# Fitting a helical minibinder to a DUF86 protein

The surface this binder covers is mostly helical and rich in charged side chains, with a few hydrophobic ones among them. It belongs to a DUF86 domain-containing protein from the TACK group, shown here as what may be a single domain.

Target sequence: MTKVDKQIVEEFLKEALEAIDEIESIVNTEESTFIRDRRARFSLRYSIVLAVEALADIAVAILEKDFNQVAETYREAFIKLAENTVINLSTAREMAKLASLRNIIVHRYWTVDDLKIYEEAKKGGVEVLRKFIQEVKQYIETKDP

Starting binder, 63 residues: RRRRRSFSELREEVRERFRSGEFSDFDDLRAWLREVLEESGNENEEEEFDDLEDLYIDLLEAQ

Co-folded model of the target and the binder:
Amino acid sequence: MTKVDKQIVEEFLKEALEAIDEIESIVNTEESTFIRDRRARFSLRYSIVLAVEALADIAVAILEKDFNQVAETYREAFIKLAENTVINLSTAREMAKLASLRNIIVHRYWTVDDLKIYEEAKKGGVEVLRKFIQEVKQYIETKDP
Amino acid sequence: RRRRRSFSELREEVRERFRSGEFSDFDDLRAWLREVLEESGNENEEEEFDDLEDLYIDLLEAQ
């Protein structure tokens, strides 16, 4: 029995999936085309921020409603979710790395290496984001079939 | 006279404290990291603490 507001979770999931689709579309273009396209670079940055923030909000909601826990950072939210067995430890580690990337994009934007972001999102970042969603959906289904 | 612990020393301390059972959950790790920051008066980089948190997750997974 989960106490989270399922309607709010579904809205965050929708936002995250739309952002993930955009990330995937961008990283499926050729690297040389991507790096020369300023709008693609900005869109990739912002889509990553949106995806991580939406998923972190879901994590915080689950922690607060089902476990009476708080998190001060997005990294903490994902790690605590795994400690409560909502998601796998491996998923939490990868989401924590994406949270660190989001922090760089938002707070240290002058250090952003768009090619590195493109490569990391393509290599595994999209897959991790989708895996997190799958594990959260499974948690909710298990608690409220 | 304060001595700044090196990053490798901090990583070894995480392993030792984890092995001894001192970290019962992630909040215990965070409290210790806060003590490290206060004791050194240091200008720790966010990346250093992130790496120590990642090490903790690796240790949990290896259990």

Every structure and outcome below comes from a computer prediction, and none has been measured in the laboratory. Each step makes replacements in the parent, the best design up to that point. Residues numbered up to 63 are the binder's, and all higher numbers cited are the target's.

## Helix 3 and the patch around Leu89

Problem: Glu61, in binder helix 3, rests against the target's Leu89. What does p.Glu61Leu do?

Solution: It is predicted to boost binding and joins the parent. Leu61 touches Leu89, Ser90 and Arg93, and Asp54 gains a salt bridge to Arg93, although Tyr56 loses its hydrogen bond to Glu83. A hydrocarbon side chain probably suits Leu89 better than a carboxylate does.

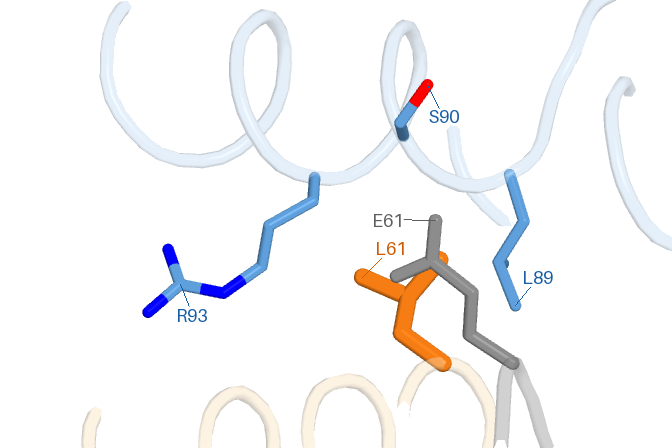
Close-up of p.Glu61Leu beside Leu89, Ser90 and Arg93, with the old side chain gray, the new one orange and target residues blue. Here and below, any dashes link polar atoms that lie close in one sampled model; the description keeps to bonds found in a majority of the models.

Problem: Asp50 pairs with the target's Arg75 and hydrogen-bonds to Ser100, Ile57 contacts Ile79, Leu89 and Arg93, and Leu60 contacts Leu89. How does p.Asp50Tyr + p.Ile57Phe + p.Leu60Lys fare?

Solution: The predicted effect is strongly negative, and the binder finds no reliable position. Lost charge pairing, extra bulk or a charge beside Leu89 could each contribute.

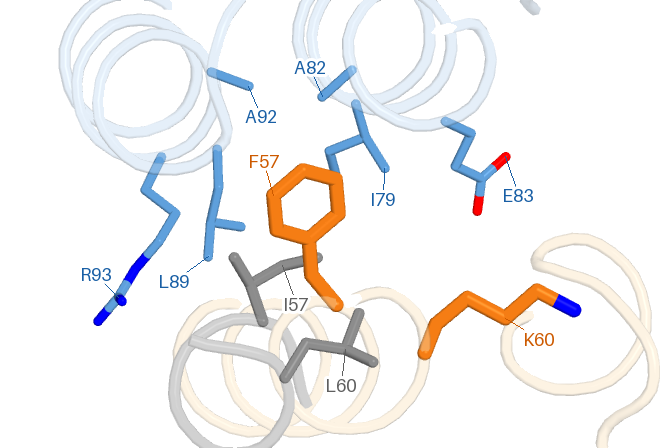
p.Ile57Phe and p.Leu60Lys near target Ile79, Leu89 and Arg93.

## The charged contacts of helices 2 and 3

Problem: In helix 2, Arg30 bridges to the target's Glu72 and Glu76. In helix 3, Glu53 bridges to Arg75, Asp54 bridges to Arg75 and Arg93, and Leu60 touches Leu89. What follows from p.Arg30Ile + p.Glu53Val + p.Asp54Pro + p.Leu60Met?

Solution: The set is predicted to destabilize the complex severely, leaving its arrangement uncertain. Three paired charges vanish together, and proline may also disrupt the helix.

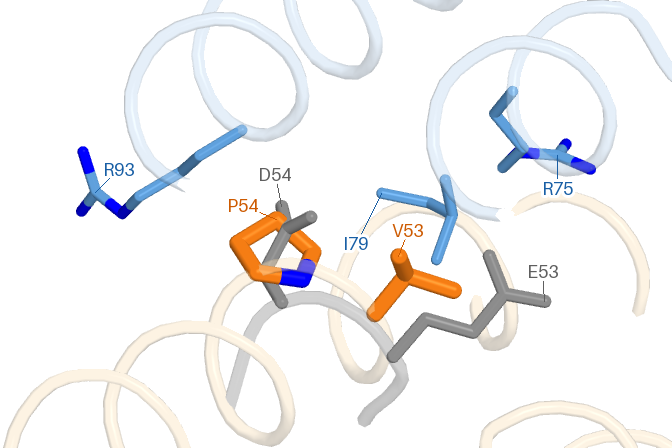
p.Asp54Pro and p.Glu53Val near target Arg75, Ile79 and Arg93.

Problem: Asp54 pairs with both of those target arginines. How does p.Asp54Glu, one carbon longer, compare?

Solution: It comes out far behind in the prediction. Glu54 keeps Arg93 but loses Arg75, and the Asp27–Lys80 and Arg30–Glu72 bridges go too. Aspartate's shorter reach apparently places the charge where both arginines can share it.

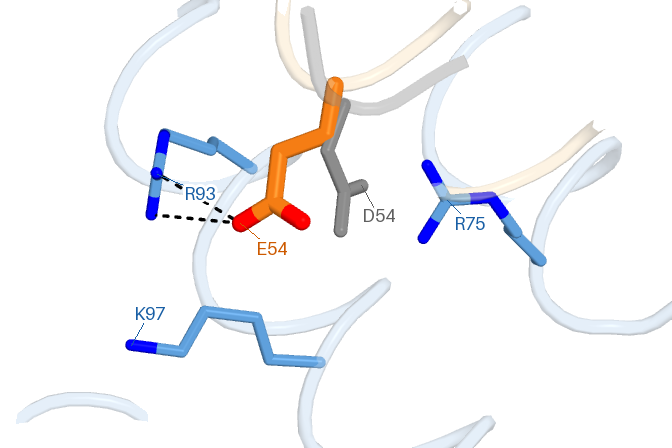
p.Asp54Glu with target Arg75, Arg93 and Lys97.

Problem: Phe26, in helix 2, lies on the target's Glu76 and Ile79 and has a backbone hydrogen bond with Glu83. Arg30, Glu53 and Asp54 all form salt bridges. What about p.Phe26Tyr + p.Arg30Thr + p.Glu53Ser + p.Asp54Ala?

Solution: This is predicted to be highly damaging, and no trustworthy docking emerges. Removing three charges is a likely cause, though the replacements cannot be judged separately.

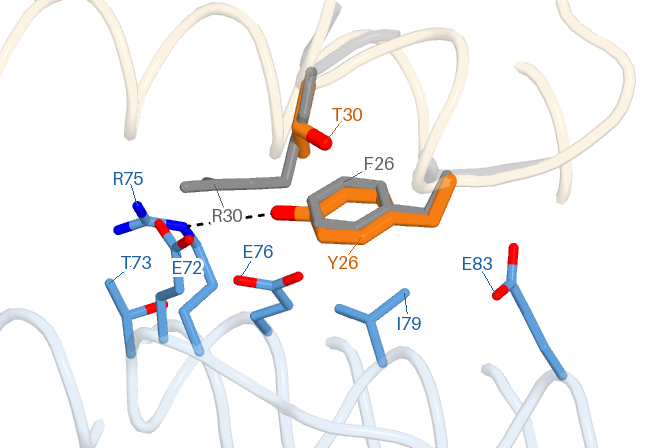
p.Phe26Tyr and p.Arg30Thr near target Glu72, Glu76, Ile79 and Glu83.

Problem: In a binder loop, Ser24 has no lasting target contact and Asp25 grazes Glu83. Arg30 pairs with Glu72 and Glu76. What is the effect of p.Ser24Gln + p.Asp25Asn + p.Arg30Lys?

Solution: The set is predicted to be tolerated, with essentially no change, so the parent stays. The loop's contacts are unaltered, while Lys30 only brushes Glu76. The bridges from position 30 may therefore be dispensable in this setting.

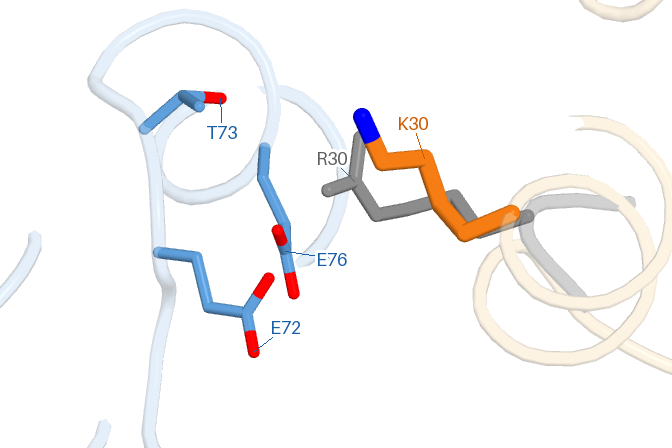
p.Arg30Lys beside target Glu72, Thr73 and Glu76.

Problem: Glu53 pairs with the target's Arg75. What happens when p.Glu53Lys reverses its charge?

Solution: The reversal is predicted to diminish binding greatly. Lys53 bridges to Glu76 instead, and Asp50 loses its backbone hydrogen bond with Arg75. The new pair seems a poor substitute for engaging Arg75.

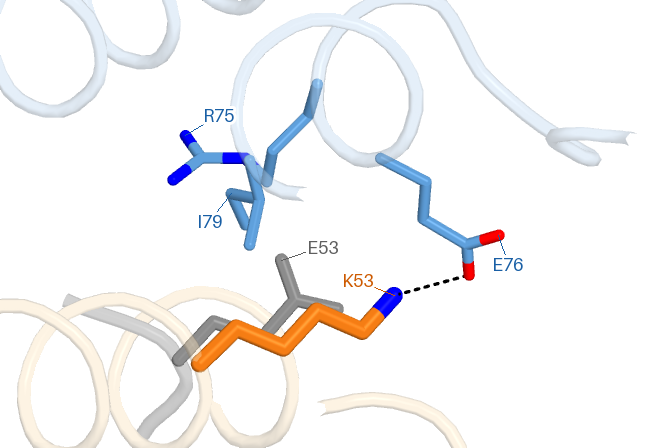
p.Glu53Lys with target Arg75, Glu76 and Ile79.

Problem: Arg30 pairs with the target's Glu72 and Glu76, and its helix neighbor Arg34 skims Glu72. In helix 3, Glu47 pairs with Arg108 and Glu53 with Arg75. Where does p.Arg30Lys + p.Arg34Tyr + p.Glu47Tyr + p.Glu53Asp land?

Solution: Far behind the parent in the prediction. Asp53 still bridges to Arg75 and Lys30 to Glu76, but Tyr47 leaves Arg108, and the Ile57–Leu89 and Leu61–Arg93 contacts lapse. These losses may add up.

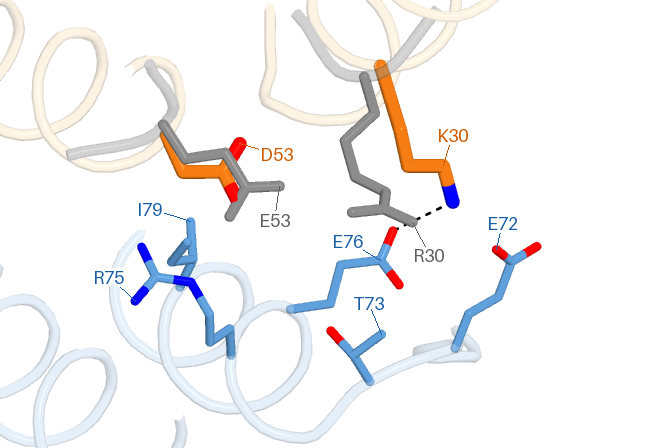
p.Arg30Lys and p.Glu53Asp near target Glu72, Arg75, Glu76 and Ile79.

Problem: Arg30, Glu47 and Asp54 each form salt bridges with the target, and Arg34 sits at the edge of Glu72. How does p.Arg30Asn + p.Arg34Asn + p.Glu47Gln + p.Asp54Trp perform?

Solution: Its predicted effect is sharply negative, with no dependable binding mode. Four charges disappear and a large ring arrives, and either could be responsible.

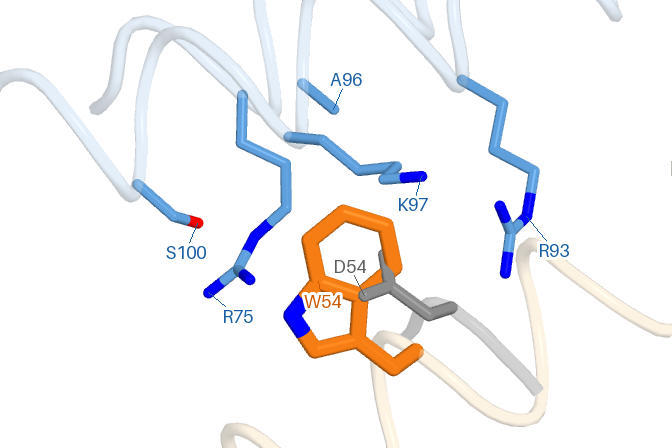
p.Asp54Trp among target Arg75, Arg93, Ala96, Lys97 and Ser100.

Problem: Asp54 rests on the target's Arg93 as well as pairing with it and Arg75. What does p.Asp54Phe do alone?

Solution: It is predicted to destabilize the complex markedly. Phe54 lies against Arg75, Arg93, Ala96 and Lys97, but both bridges are gone, as are Asp50's hydrogen bonds with Arg75 and Ser100. Broader contact apparently cannot replace a well-placed charge.

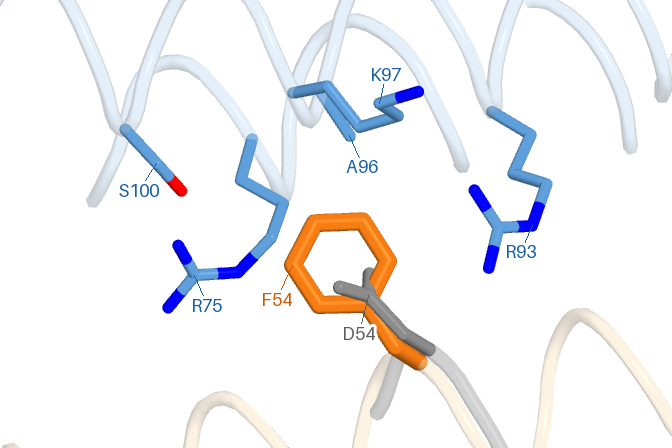
p.Asp54Phe among target Arg75, Arg93, Ala96, Lys97 and Ser100.

## Around Ile79 and Leu89

Problem: Ile57, Leu60 and Leu61 all touch the target's Leu89. What comes of p.Ile57Phe + p.Leu60Tyr + p.Leu61His?

Solution: The trio is predicted to be very damaging, and the binder's placement becomes unreliable. Three rigid rings may fit poorly where aliphatic side chains sat.

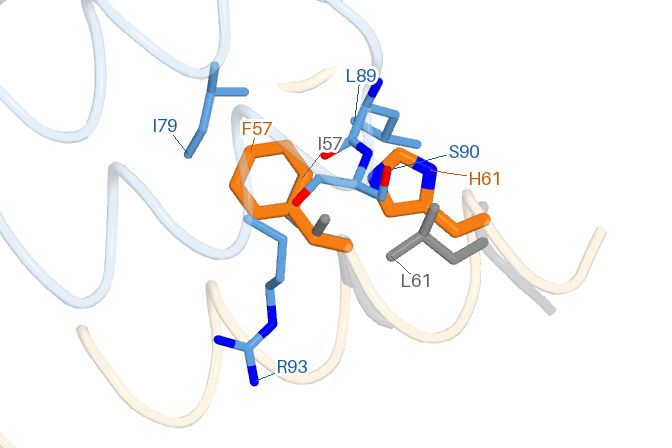
p.Ile57Phe and p.Leu61His, overlaid on the parent's pose, near target Ile79, Leu89, Ser90 and Arg93.

Problem: Phe26 and Ile57 share the target's Ile79, Arg30 pairs with Glu72 and Glu76, and Asp28 in helix 2 has no regular partner. How about p.Phe26Tyr + p.Asp28Gln + p.Arg30Lys + p.Ile57Val?

Solution: The combination is predicted to be advantageous and becomes the parent. Tyr26 and Val57 preserve their predecessors' contacts, while Lys30 keeps both bridges and now leans on Glu72, though it sits near Lys80's like charge. Hydrogen bonds form from Glu46 to Asn103 and from Tyr56 to Glu83. The binder may seat better overall, but no single replacement can take the credit.

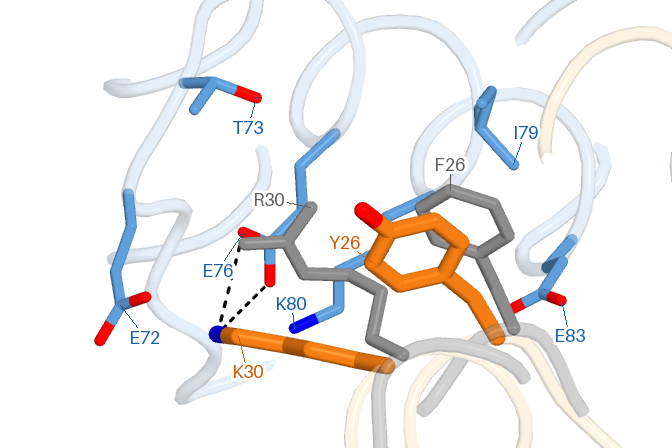
p.Phe26Tyr and p.Arg30Lys near target Glu72, Glu76, Ile79, Lys80 and Glu83.

Problem: Glu53 bridges to the target's Arg75 in this parent too. What does p.Glu53Tyr bring?

Solution: The predicted effect is heavily negative. Tyr53 lies against Arg75 without a salt bridge, and the Asp50–Arg75 and Glu46–Asn103 hydrogen bonds disappear. Together with the lysine result, this suggests that position 53 needs an acid.

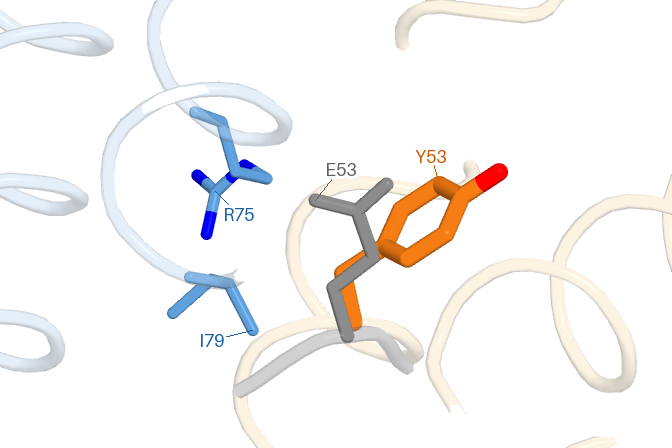
p.Glu53Tyr beside target Arg75 and Ile79.

Problem: Asp25 grazes the target's Glu83, Val57 touches Ile79, Leu89 and Arg93, Asp58 pairs with Arg93, and Leu60 touches Leu89. How does p.Asp25Glu + p.Val57Arg + p.Asp58Glu + p.Leu60Phe rank?

Solution: It comes out far behind in the prediction, without a credible docked position. One suspect is Arg57, which brings positive charge to a hydrophobic patch next to Arg93.

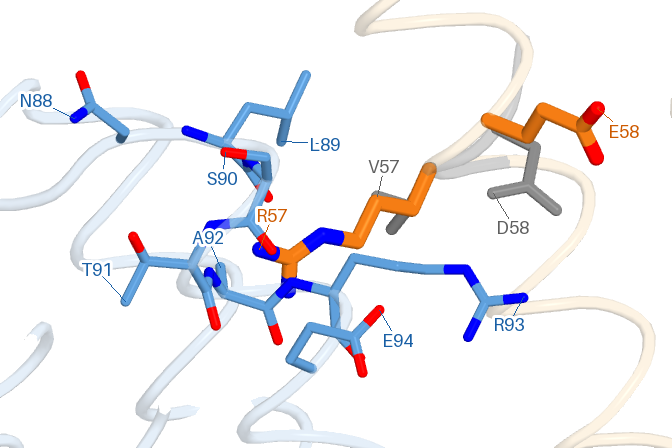
p.Val57Arg and p.Asp58Glu, overlaid on the parent's pose, near target Leu89, Ser90, Arg93 and Glu94.

## The rim of the interface and beyond

Problem: Phe7 in helix 1 and the loop residues Asn42 and Glu43 make no sustained target contact. What is the result of p.Phe7Leu + p.Asn42Gly + p.Glu43Ala?

Solution: The set is predicted to stabilize the complex and is carried forward. The new residues also stay clear of the target, so contacts do not explain the gain. An effect on the binder's own fold is possible.

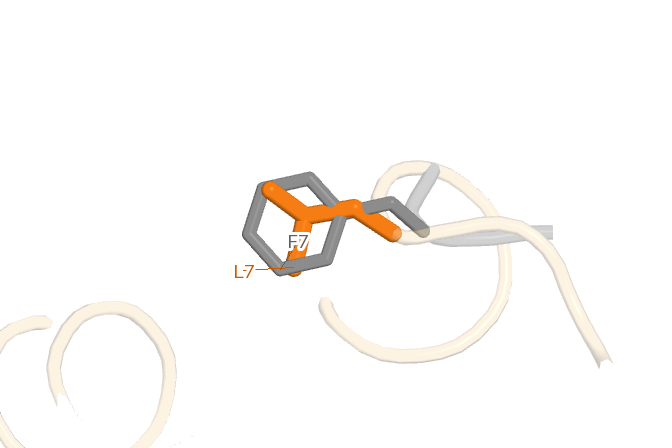
p.Phe7Leu, with no target residue near enough to draw.

Problem: Asp25 grazes the target's Glu83, and Asp27 pairs with Lys80 while sitting near Glu76. Lys30 pairs with Glu72 and Glu76, and Glu47 with Arg108. What does p.Asp25Gln + p.Asp27Trp + p.Lys30His + p.Glu47Trp do?

Solution: It is predicted to diminish binding substantially. Neither tryptophan keeps hold of the target, and His30 only skims the glutamates. Losing these salt bridges together probably loosens the rim.

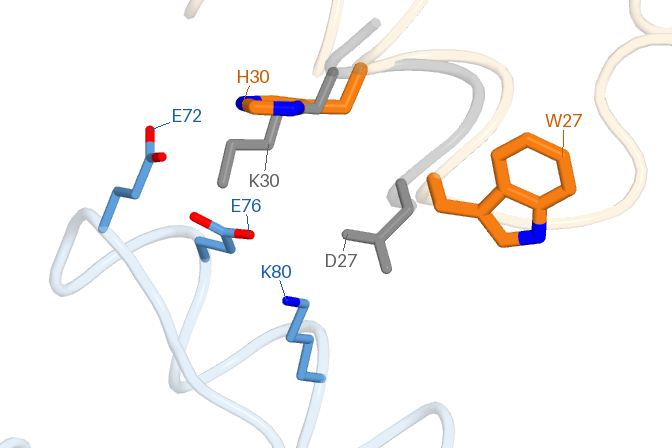
p.Lys30His and p.Asp27Trp near target Glu72, Glu76 and Lys80.

Problem: Asp27, Glu47 and Glu53 bridge to the target's Lys80, Arg108 and Arg75 respectively, and Glu46 in helix 3 hydrogen-bonds to Asn103. How does p.Asp27Asn + p.Glu46Phe + p.Glu47Leu + p.Glu53Ile turn out?

Solution: It is predicted to be severely damaging. Asn27 hydrogen-bonds to Lys80, Phe46 meets Asn103 and Arg108, Leu47 meets Ile104, and Ile53 meets Arg75. Three salt bridges are lost, however, and these neutral contacts seem unable to compensate.

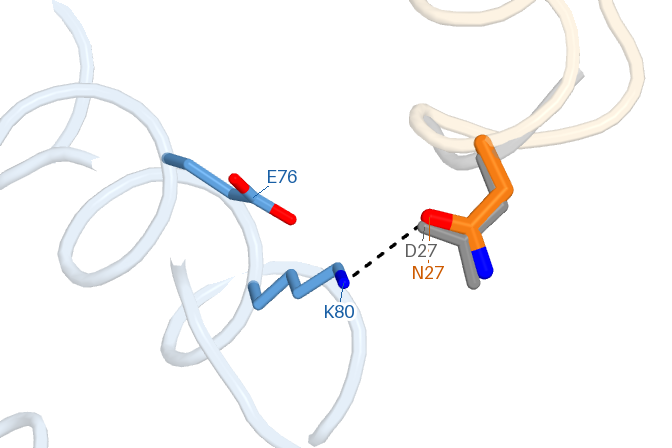
p.Asp27Asn beside target Glu76 and Lys80.

## The whole interface

The best design carries p.Phe7Leu + p.Phe26Tyr + p.Asp28Gln + p.Arg30Lys + p.Asn42Gly + p.Glu43Ala + p.Ile57Val + p.Glu61Leu. It comes out far ahead of the start in the prediction, with a confidently modelled interface.

Final binder: RRRRRSLSELREEVRERFRSGEFSDYDQLKAWLREVLEESGGANEEEEFDDLEDLYVDLLLAQ

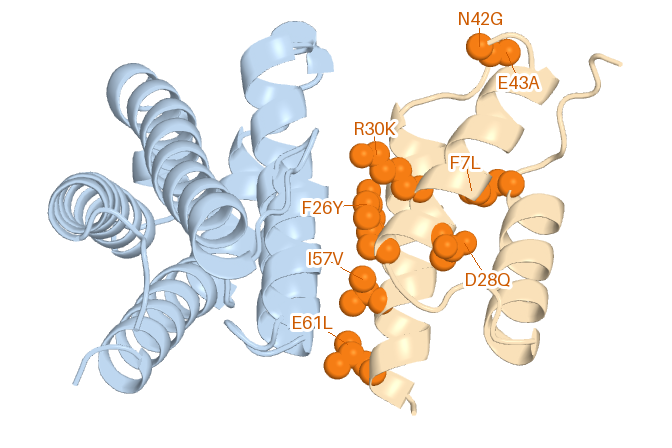
The final complex, with the target pale blue, the binder pale orange and side chains that differ from the start as orange spheres.

The predictions favor acids along binder helix 3, facing the target's Arg75 and Arg93. The evidence is clearest for Asp54 and Glu53, where every single replacement tried is strongly unfavorable. Asp50 and Asp58 complete the cluster.

Near the target's Ile79 and Leu89, the favored designs have an aromatic residue at 26, valine or isoleucine at 57, and leucines at 60 and 61. Only Leu61 is supported by a replacement made alone. At the rim, they keep Asp27 opposite Lys80, lysine or arginine at 30 opposite Glu72 and Glu76, Glu46 by Asn103, and Glu47 opposite Arg108.

The predictions argue against lengthening Asp54, reversing the charge at 53, or trading either acid for a ring. Sets that put rings or positive charges at 57 and 60, or strip several salt bridges at once, also fare badly and are best avoided.